The target is a ketosteroid isomerase-like enzyme: MLKSRHFLFSIIAITGLTAGTCSGIARAQLPEPGVSSAAPNPLTDSTANPGKMLLFQLEARFAKDVEERGGAGFASWFAADGVALGNGKAPLIGKVAIAKSATWSPKDYQLTWTPTDGAMGPSGDMGYTWGHFEGRSRDANGNPVLTSGRYITTWRKEPDGSWKVVLDAGANDAPAVGDCCKLPGS

The starting binder is a nanobody, numbered sequentially along its chain: QVQLQESGGGLVQPGSSLRLSCAASGFTFSHFDMHWVRQAPGKGPEWVSSIDHDGDETNYATSVKGRFSISRDNPSKTLYLQMNSLRPEDSAVYYCAAVLRFAFFFLEAIIHYRGQGTQVTVSS

Structure prediction before any mutation:
């Protein structure tokens, strides 16, 4: 008892101020006090949230695959029962339906995104990320077109230990204007 | 070589019907949503109708709803527009357009391919 708890505190117990205060014994010597005492507030410090960091790493790999393979990359990250939602469209239910619809080539349309935040659920096997996306393409006259908005991606850990997208949705920053919410009028 | 070739236009009287066709080649037709757009002389392009890549969802401009019907046949790579109860204000060049199917993040349709158009003239 004394050895294990004191060992952790003894790394810190160089001074009564750092160590003893936390806690006396009540601050439990089992690791730690430190929970609050040795590190920044884990509720606000992103480096103290390893579940969020895992999801951000998954996002980076997902985004790179889409940058390289376009729609094929996008669909490949979905679970078999994954769902994709879009404005004014019926939901795409299942990876097969998503792959059939996600047909763009990266030379025709460049979809990129950056996560802003996210959270792992308390079970550790589901979480979400959200952020900003940009889509770049050209119209039939060759003029550049930029779309942008916010997205949400919901992640699930599969029985084999891999992580897959189970829900994806986006919301554009600026809606279409005029009669042609579905077709550019230019 | 990508092509969208419209046909079926002509000169007709008010109240008549026409059926426009758009034959597609050089790309995977079933991967694209298809649209009809029209342009009258001296005016900007006007969206008319759309049909999704598998034909399950159709949409119409308020000016043509109930009179026009869009359809597609993916095996023959052909888009159609049945135009009934034609009016003089329907006179325009009608274009078919292929729109890249990525609806999740688009509120606006991006025309990726467009045909050369077929003239429809409705006059008494």
């Amino acid at each position: 008892m004394l050895k294990s708890r004191h060992f952790l505190f003894s790394i810190i117990a160089i001074t009564g101020l750092t160590a003893g205060t936390c806690s006396g014994i009540a601050r439990a010597q089992l690791p730690e006090p430190g929970v609050s005492s040795a590190a920044p507030n884990p509720l606000t410090d992103s480096t103290a949230n390893p579940g969020k960091m895992l999801l951000f790493q998954l996002e980076a790999r997902f985004a790179k695959d889409v940058e390289e393979r376009g729609g094929a990359g996008f669909a490949s990250w979905f679970a078999a029962d994954g769902v994709a939602l879009g404005n004014g469209k019926a939901p795409l239910i299942g990876k097969v339906a998503i792959a059939k619809s996600a047909t763009w080539s990266p030379k025709d349309y460049q979809l990129t995104w950056t996560p802003t935040d996210g959270a792992m659920g308390p079970s550790g096997d589901m979480g979400y990320t959200w952020g900003h996306f940009e889509g770049r393409s050209r119209d039939a006259n060759g003029n550049p077109v930029l779309t942008s908005g916010r997205y949400i991606t919901t992640w699930r850990k599969e029985p084999d230990g891999s992580w897959k997208v189970v829900l994806d949705a986006g919301a554009n920053d600026a809606p279409a204007v005029g009669d042609c919410c579905k077709l550019p009028g230019s | 070589q990508v092509q969208l070739q419209e046909s079926g236009g002509g000169l007709v009287q008010p109240g008549s019907s026409l059926r426009l066709s758009c034959a597609a080649s050089g790309f995977t037709f079933s991967h694209f949503d298809m649209h009809w757009v029209r342009q009258a002389p001296g005016k900007g392009p006007e969206w008319v109708s759309s049909i999704d890549h598998d034909g399950d969802e159709t949409n119409y401009a308020t000016s043509v709803k109930g009179r026009f019907s869009i359809s597609r046949d993916n095996p023959s790579k052909t888009l159609y527009l049945q135009m009934n109860s034609l009016r003089p204000e329907d006179s325009a060049v009608y274009y078919c357009a292929a729109v890249l199917r990525f609806a999740f993040f688009f509120l606006e349709a991006i025309i990726h391919y467009r045909g050369q158009g077929t003239q429809v003239t409705v006059s008494s």

The structures and binding effects described here, however plausible, are computed rather than measured.

With S50G+V99Y applied to the starting design, the initial baseline, predicted binding is reduced. Binder Ser50 in CDR2 has no consistent partner, while Val99 in CDR3 rests against target Leu183. The candidate cannot be placed reliably on the target. Tyrosine may crowd Leu183, or glycine may loosen the binder's backbone, but the two effects cannot be separated.

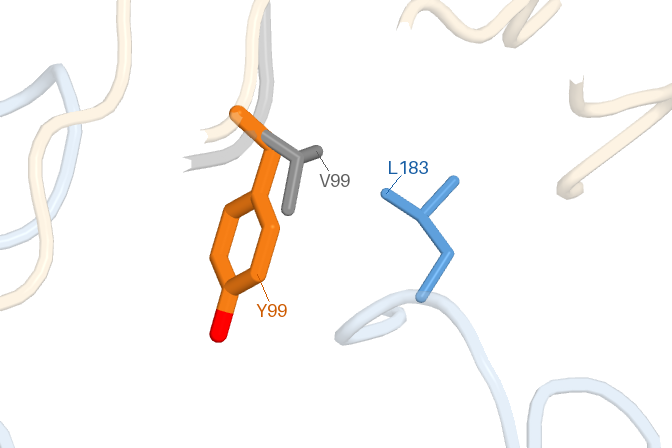
V99Y near target Leu183, overlaid on the baseline pose, with the old side chain in gray, the new one in orange and the target in blue. Dashes in these pictures mark polar contacts in a single prediction; some don't hold up in repeat predictions, and the text doesn't count them.

H53D+N59Y is annotated as strongly affinity-reducing in the prediction. Both positions lie in CDR2, where binder His53 only grazes target Lys100 and Asn59 makes no lasting contact. An aspartate might be expected to suit a nearby lysine, yet no dependable pose emerges. The sparse original contacts do not explain so large a loss.

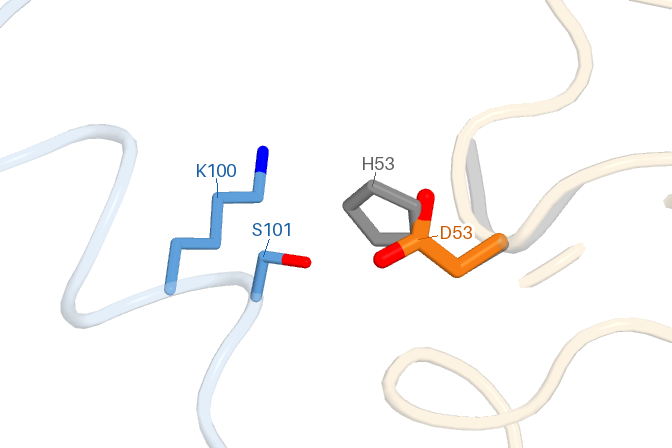
H53D overlaid on the baseline pose, beside target Lys100 and Ser101.

With I110M, the modelled binder appears to hold the target less tightly. Binder Ile110 in CDR3 sits against Val145 on a target strand. The methionine candidate's placement is uncertain, but a compact, branched side chain plausibly fits this small hydrophobic contact better than a longer, more flexible one.

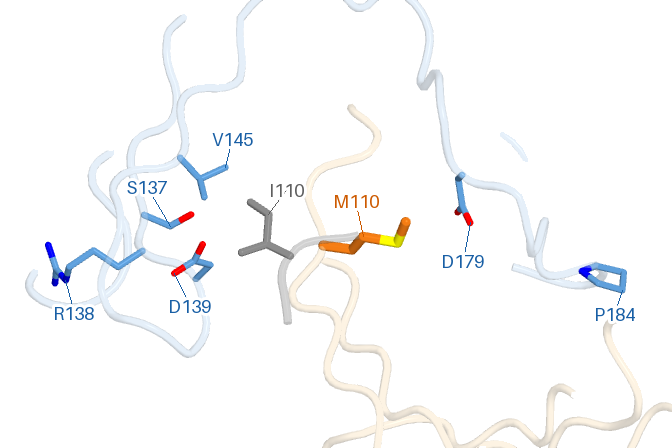
I110M with target Val145 and the stretch from Ser137 to Asp139.

I111P is flagged for a predicted affinity loss. Binder Ile111, also in CDR3, forms a main-chain hydrogen bond with the backbone of target Ala140 and leans on target Leu183. Proline lacks an amide hydrogen and restricts backbone geometry, so it could disrupt that pairing, although no reliable pose is available to confirm this.

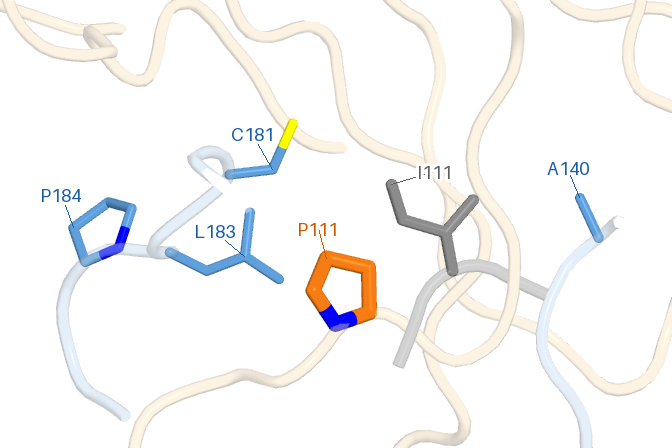
I111P among target Ala140, Cys181, Leu183 and Pro184.

Benchmarked against the baseline, the I111L candidate ranks lower for predicted binding. Its contacts cannot be assigned with confidence. Unlike proline, leucine could still hydrogen-bond to target Ala140, so side-chain shape probably matters too. Isoleucine branches next to the backbone, which may favor the extended conformation suited to such a bond.

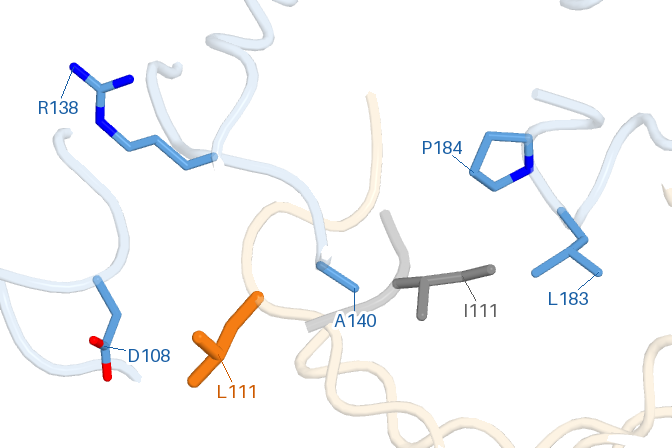
I111L overlaid on the baseline pose, near target Arg138, Ala140 and Leu183.

With F105H applied, binding is expected to weaken. Binder Phe105 in CDR3 nestles among target Leu111, Phe133, Tyr151 and Gly170, and its backbone hydrogen-bonds to target Asn172. The candidate has no well-defined pose. Histidine, being smaller and more polar, is presumably a poorer match for this largely hydrophobic pocket.

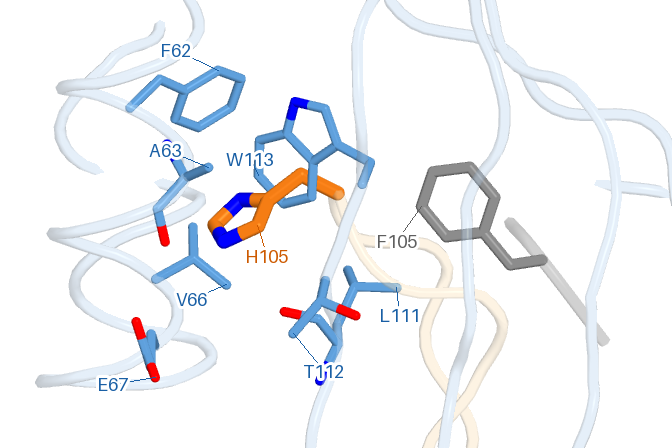
F105H overlaid on the baseline pose, with target residues including Phe62, Leu111 and Trp113.

The computed annotation for A103S is roughly affinity-neutral. Binder Ala103 in CDR3 brushes target Gly86 and Lys89, and serine finds no stable partner. Elsewhere, binder His31 and Tyr113 gain hydrogen bonds to the target's Thr103 backbone and Asp108, respectively, while binder Phe102 leaves target Leu111. These changes may offset one another, and the starting design remains the baseline.

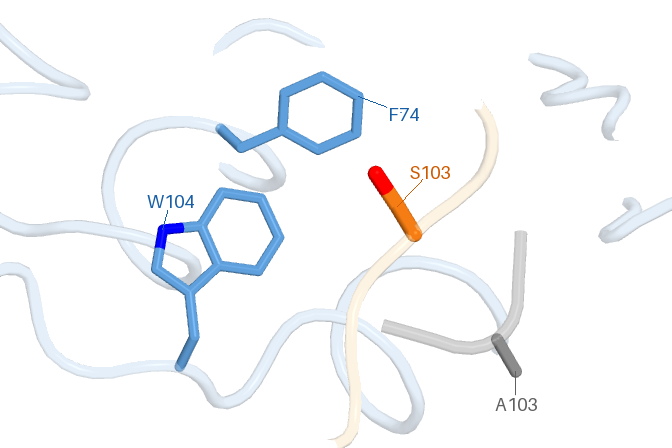
A103S with target Phe74 and Trp104, the baseline binder overlaid on the candidate's pose.

With F105W, the binder appears to bind more tightly in the prediction. Tryptophan keeps the packing against target Leu111, Phe133, Tyr151 and Gly170, extends it to Asp168 and Ala169, and hydrogen-bonds to Asp168. The backbone bond to target Asn172 lapses. Binder His31 gains a bond to the target Thr103 backbone, and binder Phe102 loses contact with target Leu111. Taken with the histidine result, this suggests that a hydrogen-bond donor helps here when its ring is large enough to fill the pocket. F105W enters the baseline.

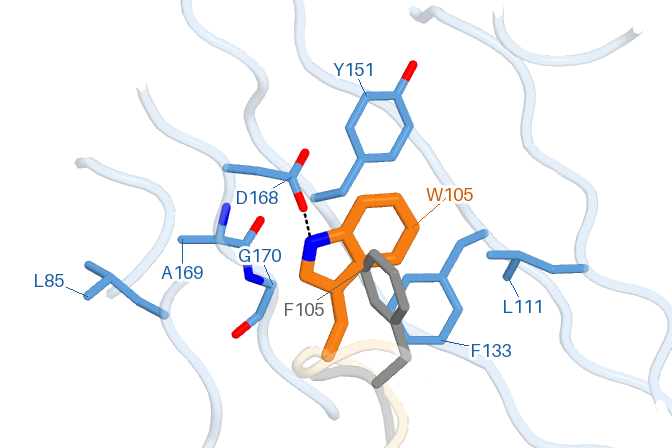
F105W surrounded by target Leu111, Phe133, Tyr151 and Asp168 to Gly170.

F104L+H112R is flagged for a large predicted affinity loss. In the baseline CDR3, Phe104 lies against target Ala84, Leu85, Gly86, Leu92 and Ser101, while binder His112 hydrogen-bonds to target Asp108 and the Arg138 backbone. No trustworthy pose results. Leucine may cover that patch less well than a flat ring, but either substitution could contribute.

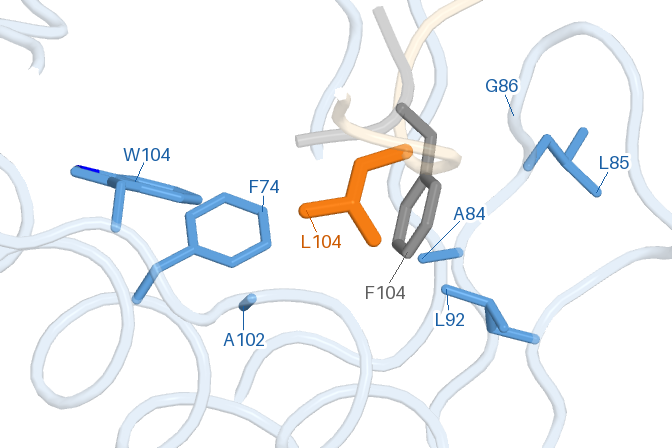
F104L beside target Phe74, Ala84, Leu85, Gly86 and Leu92.

Against the baseline, F32R+F104S ranks far lower for predicted binding. Binder Phe32 in CDR1 only skims target Asp108, whereas binder Phe104 is extensively packed. Serine would leave much of the target surface around Leu85 and Leu92 uncovered. That is a likely cause, though the pose is unresolved and the arginine may share responsibility.

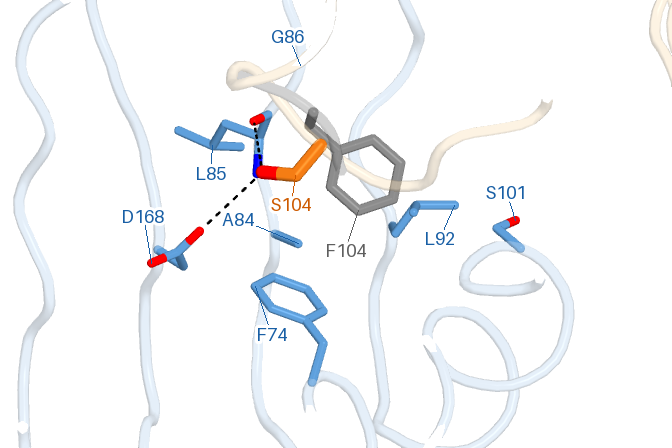
F104S with target Ala84, Leu85, Gly86, Leu92 and Ser101.

With F102I+F106D applied, predicted binding is greatly enhanced. In CDR3, Ile102 retains the phenylalanine's contact with target Tyr109. Binder position 106 trades aromatic packing against target Tyr109, Leu111 and Phe133 for hydrogen bonds to Tyr109, Thr147 and Asn172, whose hydroxyl and amide groups can donate to a carboxylate.

The pose shifts as well. Binder Ala103 now meets target Leu111 and bonds through its backbone to Tyr109, binder His53 reaches target Thr103, and binder Trp105 leaves target Tyr151. The new polar network is a plausible source of the gain, but this candidate does not isolate it. Both substitutions are carried forward.

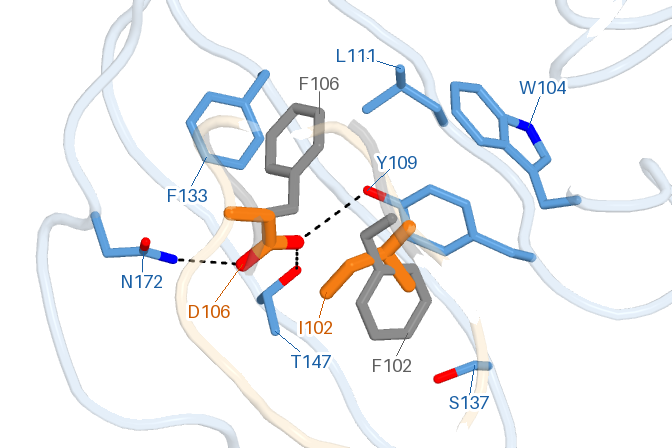
F102I+F106D with target Tyr109, Leu111, Phe133, Thr147 and Asn172.

H112R alone is annotated as about neutral for predicted affinity. Binder His112 touches target Asp108 and Arg138 and hydrogen-bonds to both, the latter at its backbone. Arginine holds no persistent contact, despite a charge complementary to Asp108, and the binder adopts a different pose. The contacts do not explain why this costs so little. The baseline keeps histidine.

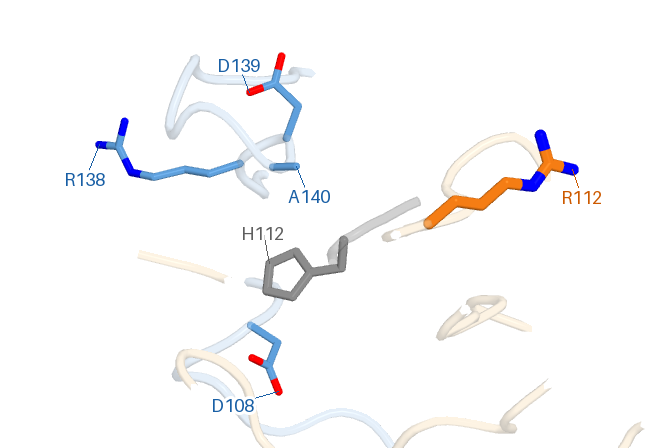
H112R near target Asp108, Arg138, Asp139 and Ala140.

With Y113F, the modelled binder appears to bind far less tightly. Binder Tyr113, at the end of CDR3, makes only glancing contact with target Asp108 and Ala140. Without the hydroxyl, just the Ala140 contact remains, the pose moves, and binder Ile111 separates from target Leu183. The hydroxyl may help position the loop, although such light contacts hardly account for the size of the effect.

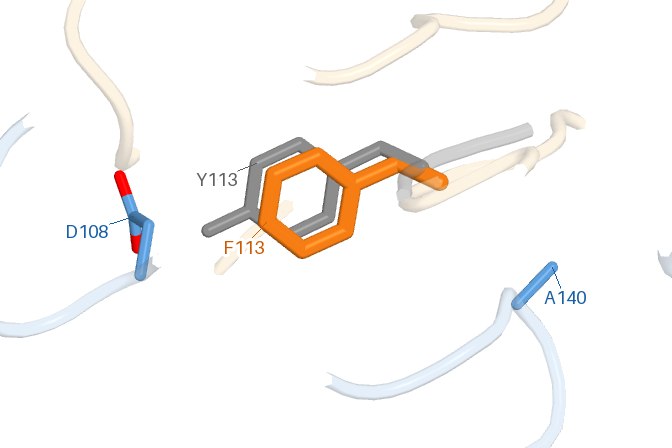
Y113F beside target Asp108 and Ala140.

L107N is flagged for a predicted affinity gain. Binder Leu107 in CDR3 rests against two polar target residues, Asn87 and Asn172. Asparagine preserves the Asn87 packing and a backbone bond to Asn172, and adds hydrogen bonds to target Lys89 and the Asn87 backbone. An amide seems better suited than a hydrocarbon to these polar loops. Binder Arg114 also gains contact with target Ala140, while binder His53 and Ile111 lose their packing against target Thr103 and Leu183, respectively. L107N joins the baseline.

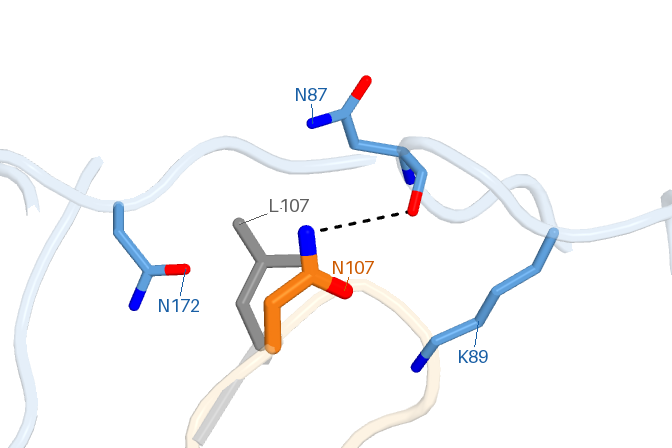
L107N among target Asn87, Lys89 and Asn172.

Compared with this baseline, F32K ranks far lower for computed binding. Lysine converts a marginal contact with target Asp108 into a salt bridge. However, binder His31 loses its backbone bond to target Thr103, and binder His112 its bond to the target Arg138 backbone. Binder Ala103 exchanges packing against target Leu111 for Trp104 and Tyr109, and binder Asp106 regains a bond to Tyr109. The new charge pair apparently fails to repay the disturbance around it.

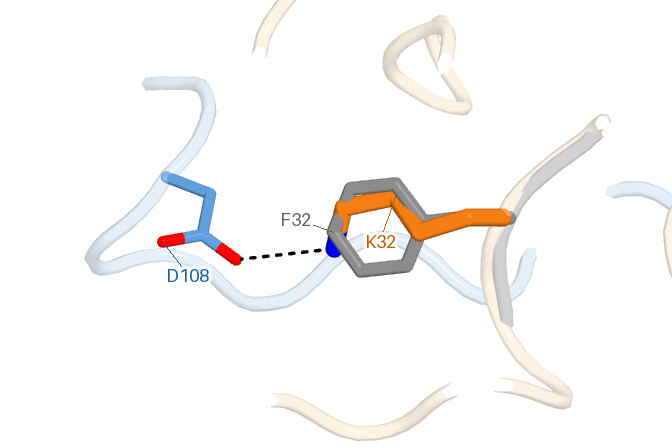
F32K next to target Asp108.

With I111P applied to the current baseline, predicted binding is sharply reduced. The main-chain bond to target Ala140 disappears, and proline only brushes target Ser137, Arg138 and Asp139. In the shifted pose, binder His31 leaves target Thr103 and binder Arg101 loses a bond to target Ser101, though binder His53 and Ala103 gain packing. This supports the inference that Ile111 anchors the loop through its backbone.

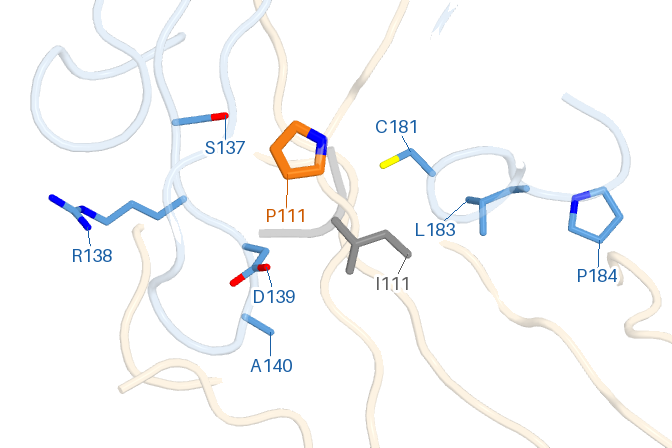
I111P with target Ser137 to Ala140 and Leu183.

The predicted annotation for F104Y+H112R is affinity-reducing. Binder Tyr104 keeps the phenylalanine's contacts and adds packing and a hydrogen bond at the backbone of target Ala90. Binder Arg112, however, gives up the bonds to target Asp108 and Arg138, and binder His31 loses its packing and backbone bond to target Thr103 as the pose shifts. Because H112R was neutral on an earlier baseline, the tyrosine or the combination may be responsible. Neither substitution is kept.

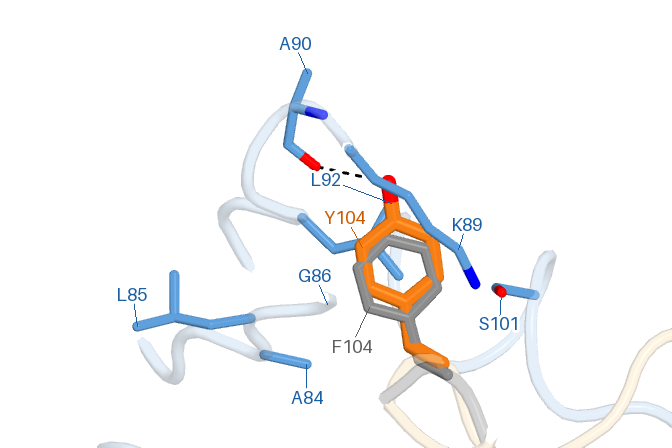
F104Y with target Ala84, Leu85, Lys89, Ala90 and Leu92.

With D106G, the binder is predicted to bind far less tightly. Binder Asp106 lies against target Phe133 and Thr147 and hydrogen-bonds to Thr147 and Asn172, all of which glycine scarcely reaches. The pose shifts, and binder Ala103 and Phe104 lose their backbone bonds to target Tyr109 and Lys89, respectively, despite some new packing elsewhere. The aspartate probably helps organize the loop, although glycine's flexibility may add to the loss.

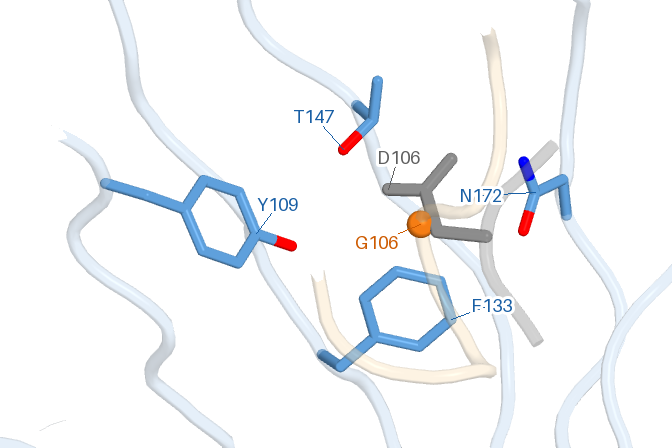
D106G among target Tyr109, Phe133, Thr147 and Asn172.

The best design carries F102I+F105W+F106D+L107N and ranks far above the start for predicted binding, with a confidently modelled interface: QVQLQESGGGLVQPGSSLRLSCAASGFTFSHFDMHWVRQAPGKGPEWVSSIDHDGDETNYATSVKGRFSISRDNPSKTLYLQMNSLRPEDSAVYYCAAVLRIAFWDNEAIIHYRGQGTQVTVSS

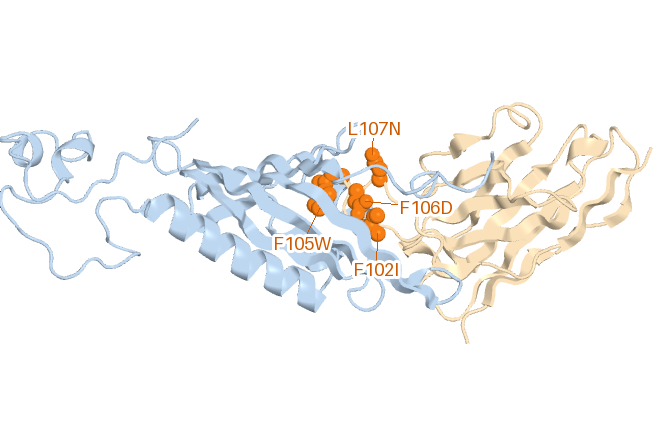
The final complex, with the target in pale blue, the binder in pale orange and side chains that differ from the start as orange spheres.

The predictions favor a binder that engages this target mainly through CDR3, supported by binder His31 on target Thr103 and by framework contacts with target Leu183 and Pro184. They favor phenylalanine at binder position 104, against the target patch from Ala84 to Leu92, and tryptophan at 105, which reaches both the hydrophobic target residues Leu111 and Phe133 and the polar Asp168. The next binder positions suit short hydrogen-bonding side chains: aspartate at 106, introduced together with Ile102, for target Thr147 and Asn172, and asparagine at 107 for target Asn87 and Lys89. Isoleucine is preferred at binder positions 110 and 111, where it provides packing against target Val145 and backbone pairing with target Ala140.

In the binder, the predictions disfavor histidine at 105, glycine at 106, methionine at 110 and proline or leucine at 111, as well as every tested pair that replaces Phe104. They also favor keeping Phe32 and Tyr113 despite their slight contacts, and they do not reliably reward an added salt bridge or hydrogen bond when existing bonds are lost in exchange.